# Fitting an antibody to the helices and loops of HPr

An exposed hydrophobic patch with charged neighbors asks two things of a binder: cover the greasy side chains closely, and leave the surrounding charges with partners or access to water. The target here, phosphocarrier protein HPr from an unclassified Anaerotruncus, presents such a surface to an antibody Fv. All structures and outcomes below come from computation, and none of the estimated effects on binding has been tested in the lab.

Target sequence: MKEFHYTIRDELGLHARPASLLVKKAGELSSRIVVVKKGRKVDARRLFGVMSLGIRCGDAIKFKLEGPKEEEEAELLKRFCENTF

Starting antibody: VH: QVQLVQSGAEVKKPGASVKVSCRASGYTDSLYAISWVRQAPGQGLEWMGWIFHANGITDYSQKLQGRVTMTTDTSTNTVYMELRTLQSDDTAVYYCARIEEDDDPYSYFLGLDVWGQGTTVTVSS VL: DVVMTQSPLSLPVTLGQPASISCRSSQSLVSINGNNYLNWFQQGPGQSPRRLIYKASNRASGVPDRFSGSGSGTDFTLKISRVEAEDVGVYYCMQSLELRFTFGGGTKVEIK

The predicted pose of the binder on its target:
Amino acid sequence: MKEFHYTIRDELGLHARPASLLVKKAGELSSRIVVVKKGRKVDARRLFGVMSLGIRCGDAIKFKLEGPKEEEEAELLKRFCENTF
Amino acid sequence: QVQLVQSGAEVKKPGASVKVSCRASGYTDSLYAISWVRQAPGQGLEWMGWIFHANGITDYSQKLQGRVTMTTDTSTNTVYMELRTLQSDDTAVYYCARIEEDDDPYSYFLGLDVWGQGTTVTVSS
Amino acid sequence: DVVMTQSPLSLPVTLGQPASISCRSSQSLVSINGNNYLNWFQQGPGQSPRRLIYKASNRASGVPDRFSGSGSGTDFTLKISRVEAEDVGVYYCMQSLELRFTFGGGTKVEIK
């Protein structure tokens, strides 16, 4: 299992559009990916779950990846986050 | 079995507002989104917008932006659609419908699986 | 927004004969996993719409097998293999790839 933290830079937070992009990116990857905010965990491939977290600009969230490619895909996902929100 | 029950028919004068309710019954999960769709007499289906029930996030059609407001009451499993500054061409049946999320690796949508019975709104002087 | 175009607008049919309705989108409805997010709805007189087909070719629960959907990308077809009297009504396609759902203009099916 691989984990990393990310702080949201998008001024509107992880609103519907960047949440949708995250969900689509998570679906491209082979790892099981979980988004964690304040102990609440949701599947990164479930848009309505991700939106339920209410993530705002400056919020710190955690990604957990589990699978054969977890190390490589954690790096890809981190770069995606940096370029997207 | 999930059902969407809408409020009753309304007759309004031009310039007034209407607020239609849509209550979800049979749910135990509060994580759902509702799309509002209207249909003028003899016309096709027109998408109005959607609302995510749990936290009230919305998106509206460009045509109705500024006149429509959707809200949620999580305590009663109810969403509301309010249309302001009514004109005669707002006469329509207003439907709420549940957005069904696909459960494959990409979160896409299977469409509108459950529809309310419709609420007739008539705007006349 | 994705523009959906249906044809024909009116489709008079003979009982027992096949019928075909076309839907075209202004952009591809294919997701990254290869699925086509196109819906077909049926609306009988005075009724709410009901979903017939999702993901271009999957029948919703309780939909008779005389209804079939096909197509990919931007071009889609709904077929009724043998039209029955209960099939009269208006049929709509709708894209569900983007949450800003958009409908075709409808096709009225009536018995001639």

Numbering runs sequentially along each chain. Antibody residues are marked heavy or light, and all others belong to HPr. Each design is compared with the baseline, the best design so far.

At the start, heavy A33, F52, I99 and F109 surround HPr's F48, while heavy W50, F52 and I57 cover M51. Heavy E101 and S107 hydrogen-bond to the backbone of L47, and heavy N55 to that of M51.

## The heavy loops around F48

The first design combines heavy A33W, P105Y, Y106Q and F109L, and comes out behind in the prediction. The changes disturb packing on F48 and L47, along with heavy Y106's hydrogen bond to the G27 backbone. Tryptophan may crowd F48, but no reliable pose emerges to show it.

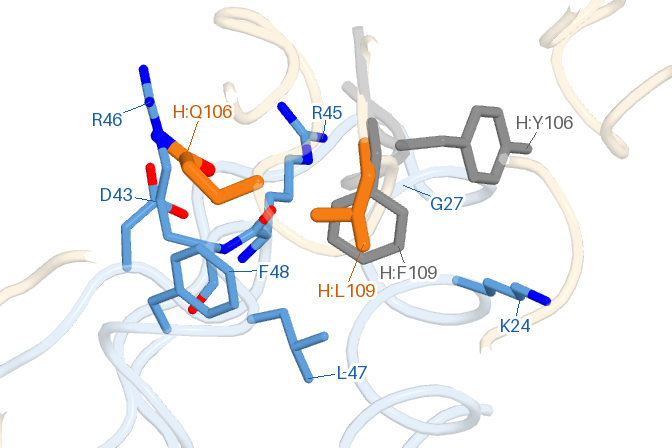
Heavy Y106Q and F109L overlaid on the earlier pose near G27, L47 and F48, with old side chains gray, new ones orange and target residues blue. Only one of the repeated predictions is pictured each time, with dashes for its possible hydrogen bonds; the text counts only contacts that most of the models share.

Heavy A33V, N55H, E101T and Y106H also come out behind. The last three replace side chains that hydrogen-bond to HPr's backbone at M51, L47 and G27. Such bonds depend on reach and angle, which the substitutes may not match, though their placement is uncertain.

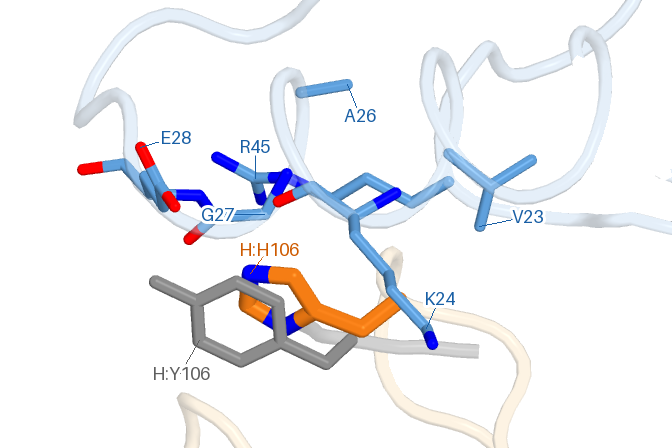
Heavy Y106H overlaid on the earlier pose near K24, G27 and E28.

With heavy L31Q and F109Y, the design falls behind in the prediction. Heavy L31 only grazes F48 and S52, whereas heavy F109 rests against L47 and F48. Both changes bring polar groups toward a greasy surface, a plausible cost, but the complex cannot be modeled with confidence.

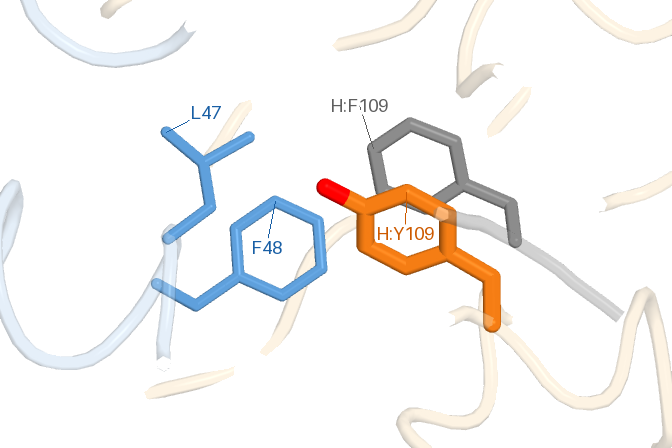
Heavy F109Y beside L47 and F48.

Pairing heavy E101M with Y108G leaves the design behind as well, again without a dependable pose. Methionine cannot reproduce glutamate's hydrogen bond to the L47 backbone. Heavy Y108 has no stable target contact at this stage, but glycine could loosen its loop, CDR-H3.

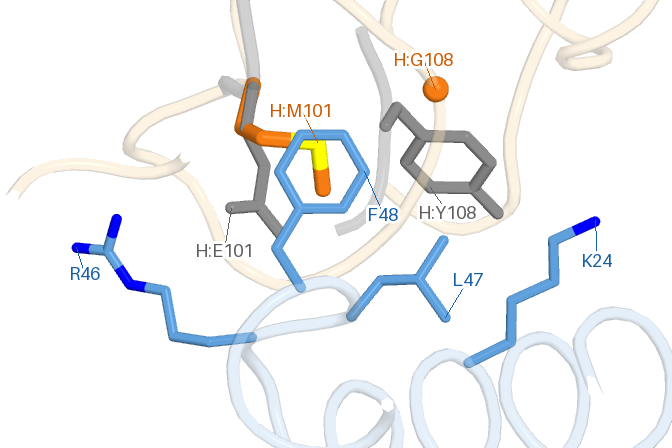
Heavy E101M and Y108G overlaid on the earlier pose near K24, R46, L47 and F48.

Heavy A33M, I99V and F109I, together with light I32S, come out ahead in the prediction. Heavy M33 reaches both F48 and M51, where alanine met only F48. Heavy V99 now just brushes F48, heavy I109 keeps F48 but releases L47, and heavy I57 slips off M51. Light S32 gives up packing on E28 and grazes K24.

A longer, flexible side chain on one side of F48 may complement smaller ones on the other, though no single change can take the credit. All four enter the baseline.

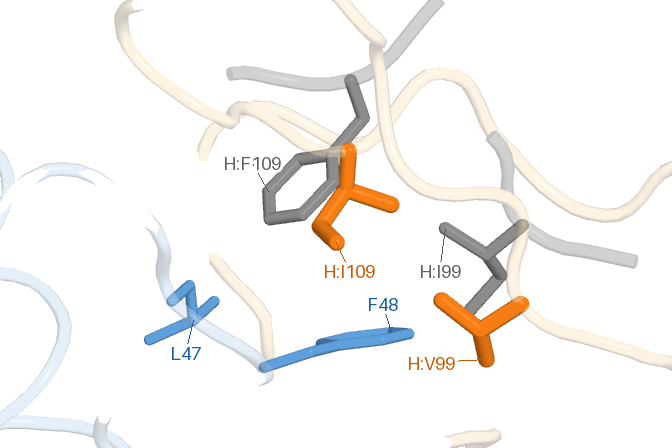
Heavy F109I and I99V beside L47 and F48.

## The basic rim at R45, R46 and K24

Heavy V99F with Y106K comes out about level, so the baseline stays. The larger ring still hardly meets F48. Heavy K106 leaves G27, packs on R46 and makes a backbone-to-backbone hydrogen bond with L47, but the positive charge it brings near R46 may offset those gains. On M51, heavy I57 returns as heavy M33 withdraws.

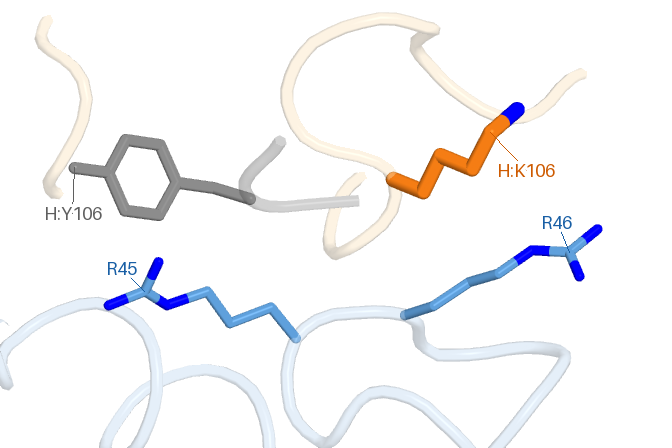
Heavy Y106K near R45 and R46, with the old binder overlaid on the new pose.

Light S31D, a single change in CDR-L1, comes out ahead in the prediction and is carried forward. Neither serine nor aspartate holds a target contact, so the effect appears indirect, perhaps through loop shape or added negative charge facing a basic site. Heavy D102 gains a backbone hydrogen bond to R46, heavy Y106 moves from G27 to R45, and heavy I57 regains M51, while heavy I109 loses F48.

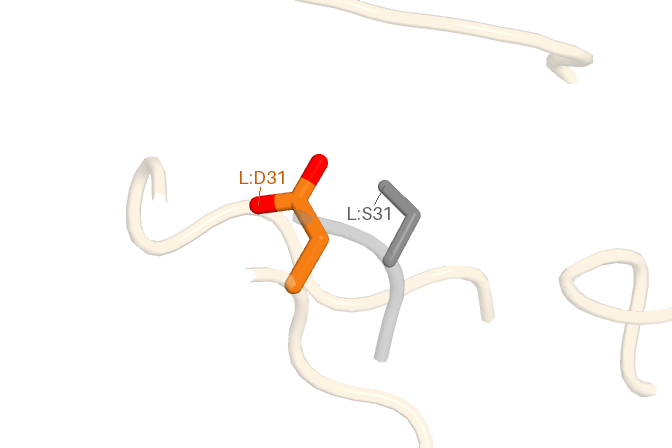
Light S31D, with no target residue close enough to draw.

Heavy Y108L on its own puts the design behind. In the current baseline, the tyrosine lies across S20, V23 and K24, and the shorter leucine makes no lasting contact. Heavy E101's packing on R46 and heavy D102's bond to it also disappear, and extra packing on F48 and G27 evidently does not compensate. The ring may help hold CDR-H3 in place.

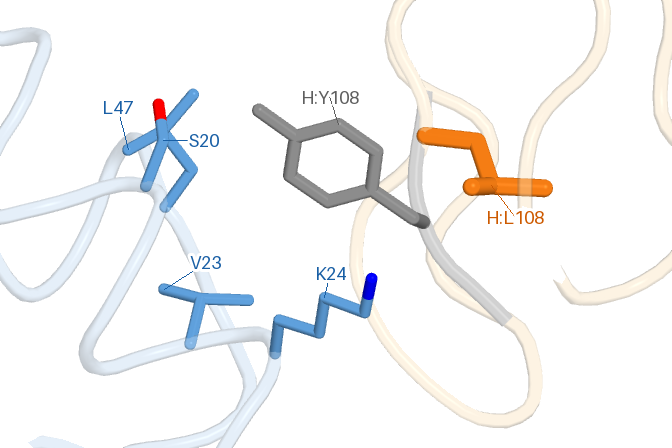
Heavy Y108L beside S20, V23, K24 and L47.

Heavy P105T and light E98D come out far behind in the prediction. Threonine skims R45 much as proline does, but light D98 loses the glutamate's salt bridge to K24. Aspartate has the same charge with one less methylene, so reach may be the problem. The pose also shifts and heavy E101 loses its bond to L47, and the loss of proline's stiffness could contribute.

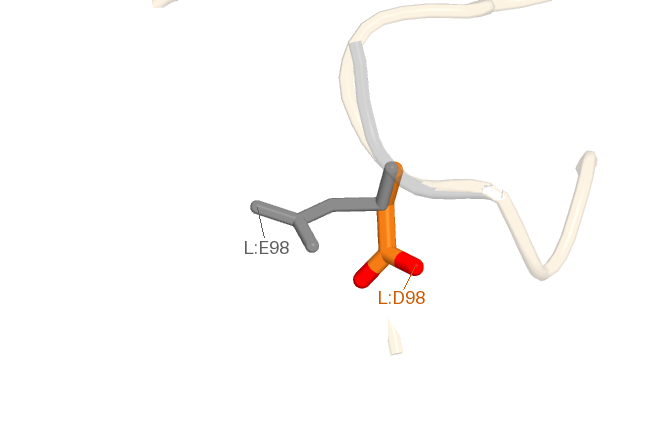
Light E98D, with the old binder overlaid on the new pose and no target residue near enough to draw.

## The hydrophobic patch and the neighboring helix

A design carrying heavy F52W and D102E with light L97D and E98Q lands far behind, and yields no trustworthy pose. It enlarges the ring that covers F48, M51 and S52, and removes the charge paired with K24. It also alters heavy D102 and light L97, whose backbones bond to R46 and K24. Any of these could matter.

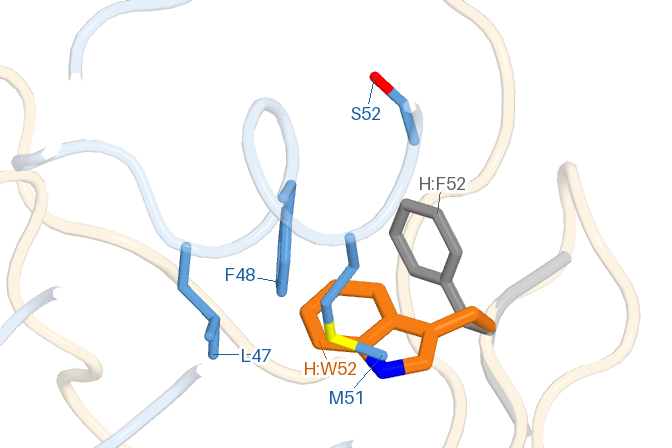
Heavy F52W overlaid on the earlier pose near F48, M51 and S52.

The prediction also puts heavy M33L, I34D, F52M and Y108R far behind. Heavy M52 keeps the phenylalanine's partners, but heavy L33 no longer reaches M51, and heavy R108 only skirts S20 and K24. Heavy N55 and I57 lose M51 too. Position 34 makes no target contact, but it normally points into the antibody's core, where an aspartate could be destabilizing.

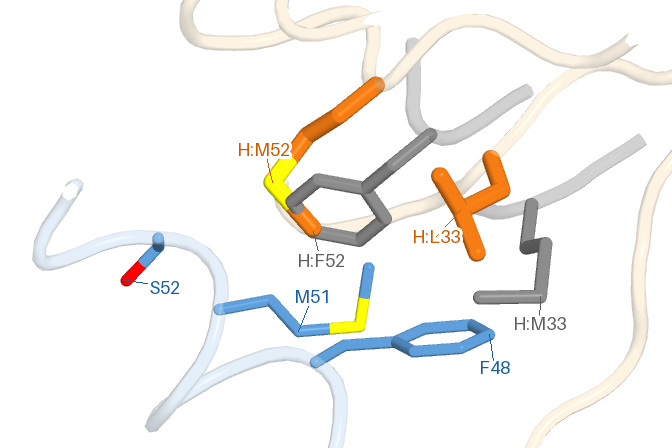
Heavy F52M and M33L beside F48, M51 and S52.

Heavy Y32S with light S32R, E98P and L99M comes out far behind. The old residues at position 32 barely meet HPr, while light E98 pairs with K24 and light L99 packs on L47. Proline removes that ion pair and may distort CDR-L3, although the modeled complex is too uncertain to tell.

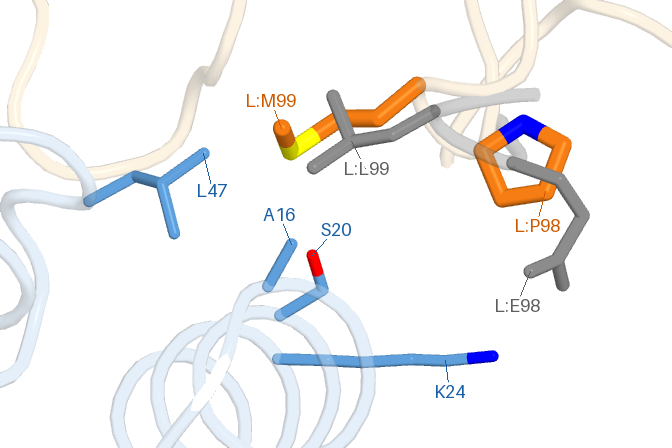
Light L99M and E98P near S20, K24 and L47.

Heavy Y106G and Y108L together finish about even with the baseline and are not kept. Glycine trades packing on R45 for a backbone-to-backbone hydrogen bond with it. The leucine now packs on S20, V23, K24 and L47, though heavy E101's packing and heavy D102's bond at R46 are lost. Since heavy Y108L alone falls behind, glycine probably frees the loop to seat the smaller side chain.

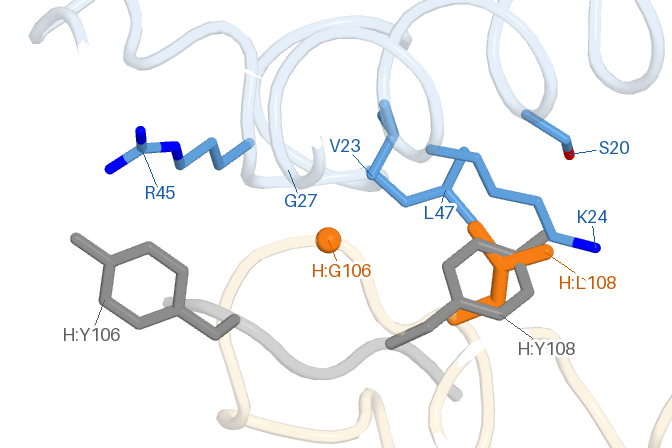
Heavy Y108L and Y106G near S20, V23, K24, R45 and L47.

## The edges of the site

Heavy M33A, H53F, D103P and P105S come out behind in the prediction. Alanine retains F48 but gives up M51, and position 53 stays clear of HPr. Heavy P103 forfeits the aspartate's salt bridge to R46, and heavy S105 drifts from R45. Heavy E101 and D102 lose their hydrogen bonds to L47 and R46, suggesting that moving the proline reshapes CDR-H3.

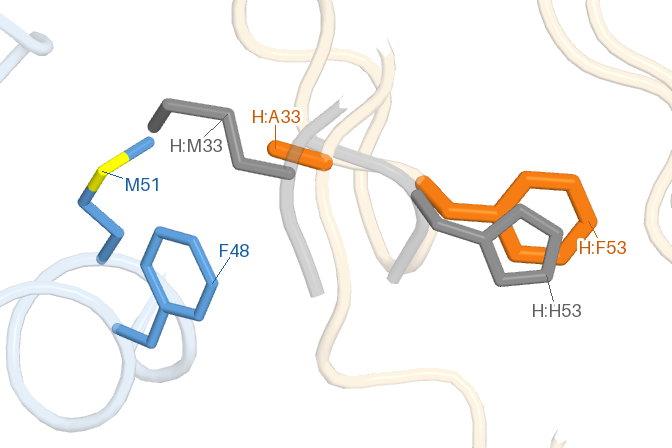
Heavy M33A and H53F, shown with F48 and M51.

Combining heavy I57V, D102N and D104R with light E98R also sets the design behind, and the pose shifts. The shorter valine misses M51, and heavy positions 102 and 104 lose touch with R46. Light R98 abandons K24 and sits near R17, another positive charge. Replacing acids with neutral or basic groups probably suits this rim poorly.

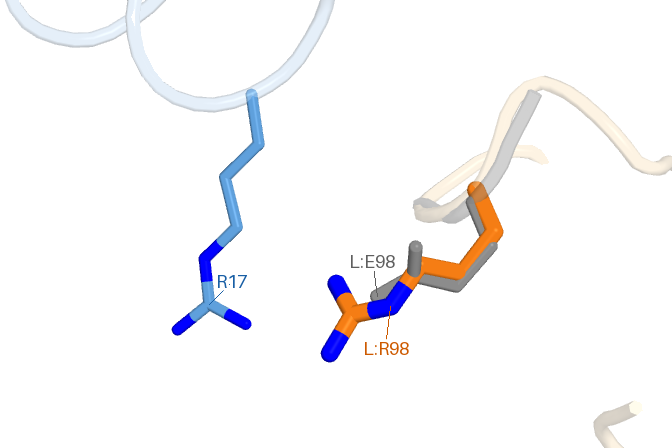
Light E98R near R17, with the old binder overlaid on the new pose.

With light E98W and L99F, the design trails far behind in the prediction. Bulky aromatics replace the partner of K24 and the leucine against L47. Lost charge pairing and crowding are both plausible causes, but no convincing pose separates them.

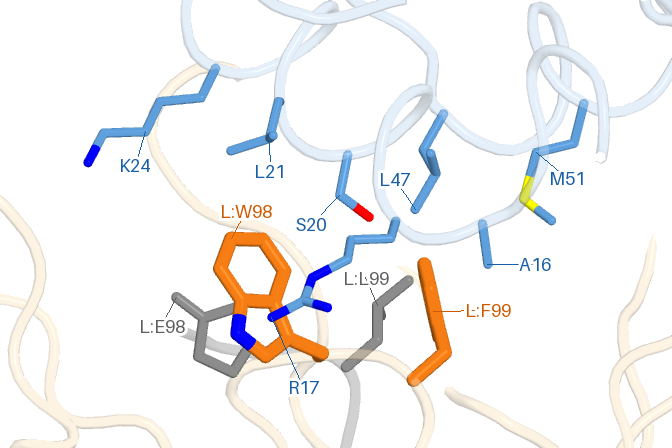
Light L99F and E98W near S20, K24, L47 and M51.

Heavy A54V and I57M come out ahead in the prediction, and both are kept. Position 54 has no lasting target contact before or after. Heavy M57 holds M51 and extends to H15, while heavy Y108 adds packing on L47. Methionine's longer reach is an appealing explanation, though the valine could help by shaping CDR-H2.

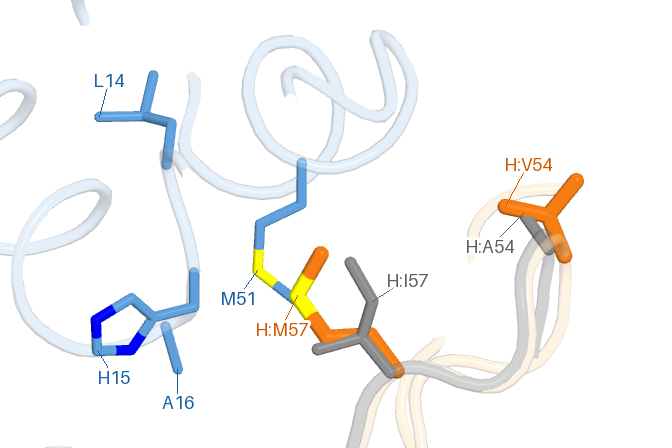
Heavy I57M and A54V near L14, H15, A16 and M51.

## The whole interface

That design is the best overall, carrying heavy A33M, A54V, I57M, I99V and F109I with light S31D and I32S. It comes out far ahead of the start in the prediction, with a moderately confident modeled interface.

Final antibody: VH: QVQLVQSGAEVKKPGASVKVSCRASGYTDSLYMISWVRQAPGQGLEWMGWIFHVNGMTDYSQKLQGRVTMTTDTSTNTVYMELRTLQSDDTAVYYCARVEEDDDPYSYILGLDVWGQGTTVTVSS VL: DVVMTQSPLSLPVTLGQPASISCRSSQSLVDSNGNNYLNWFQQGPGQSPRRLIYKASNRASGVPDRFSGSGSGTDFTLKISRVEAEDVGVYYCMQSLELRFTFGGGTKVEIK

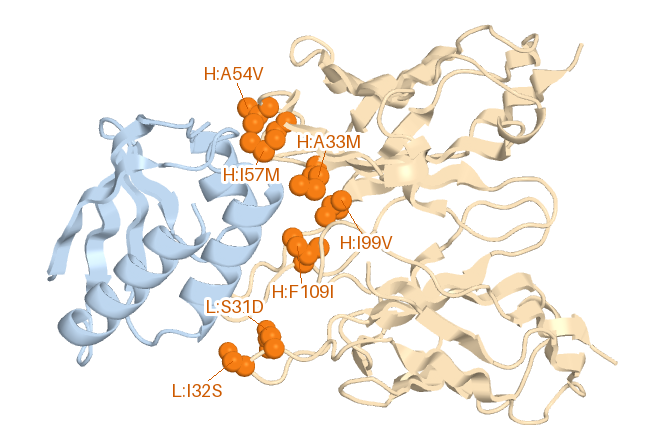
The final complex, with HPr pale blue, the antibody pale orange and side chains that differ from the start as orange spheres.

The predictions favor close hydrophobic cover for L47, F48 and M51. Heavy W50 and F52 supply rings, heavy V99 and I109 and light L99 supply compact aliphatic packing, and flexible methionines at heavy 33 and 57 link M51 to F48 and H15. Along the helix, heavy Y108 covers V23 and K24; leucine keeps pace only with glycine at heavy 106.

At the rim, the models favor acids with enough reach. Heavy E101 pairs with R46 and hydrogen-bonds to the L47 backbone, and light E98 pairs with K24. Every design that replaces either glutamate falls behind, though always with other changes present. Hydrogen bonds from heavy N55 to M51, heavy D102's backbone to R46, light N33 to G27 and light L97's backbone to K24 complete the edge, and an aspartate at light 31 seems to help indirectly.

The predictions argue against stripping acids from beside the basic rim, shortening the side chains that reach M51, and crowding CDR-L3 with large aromatics.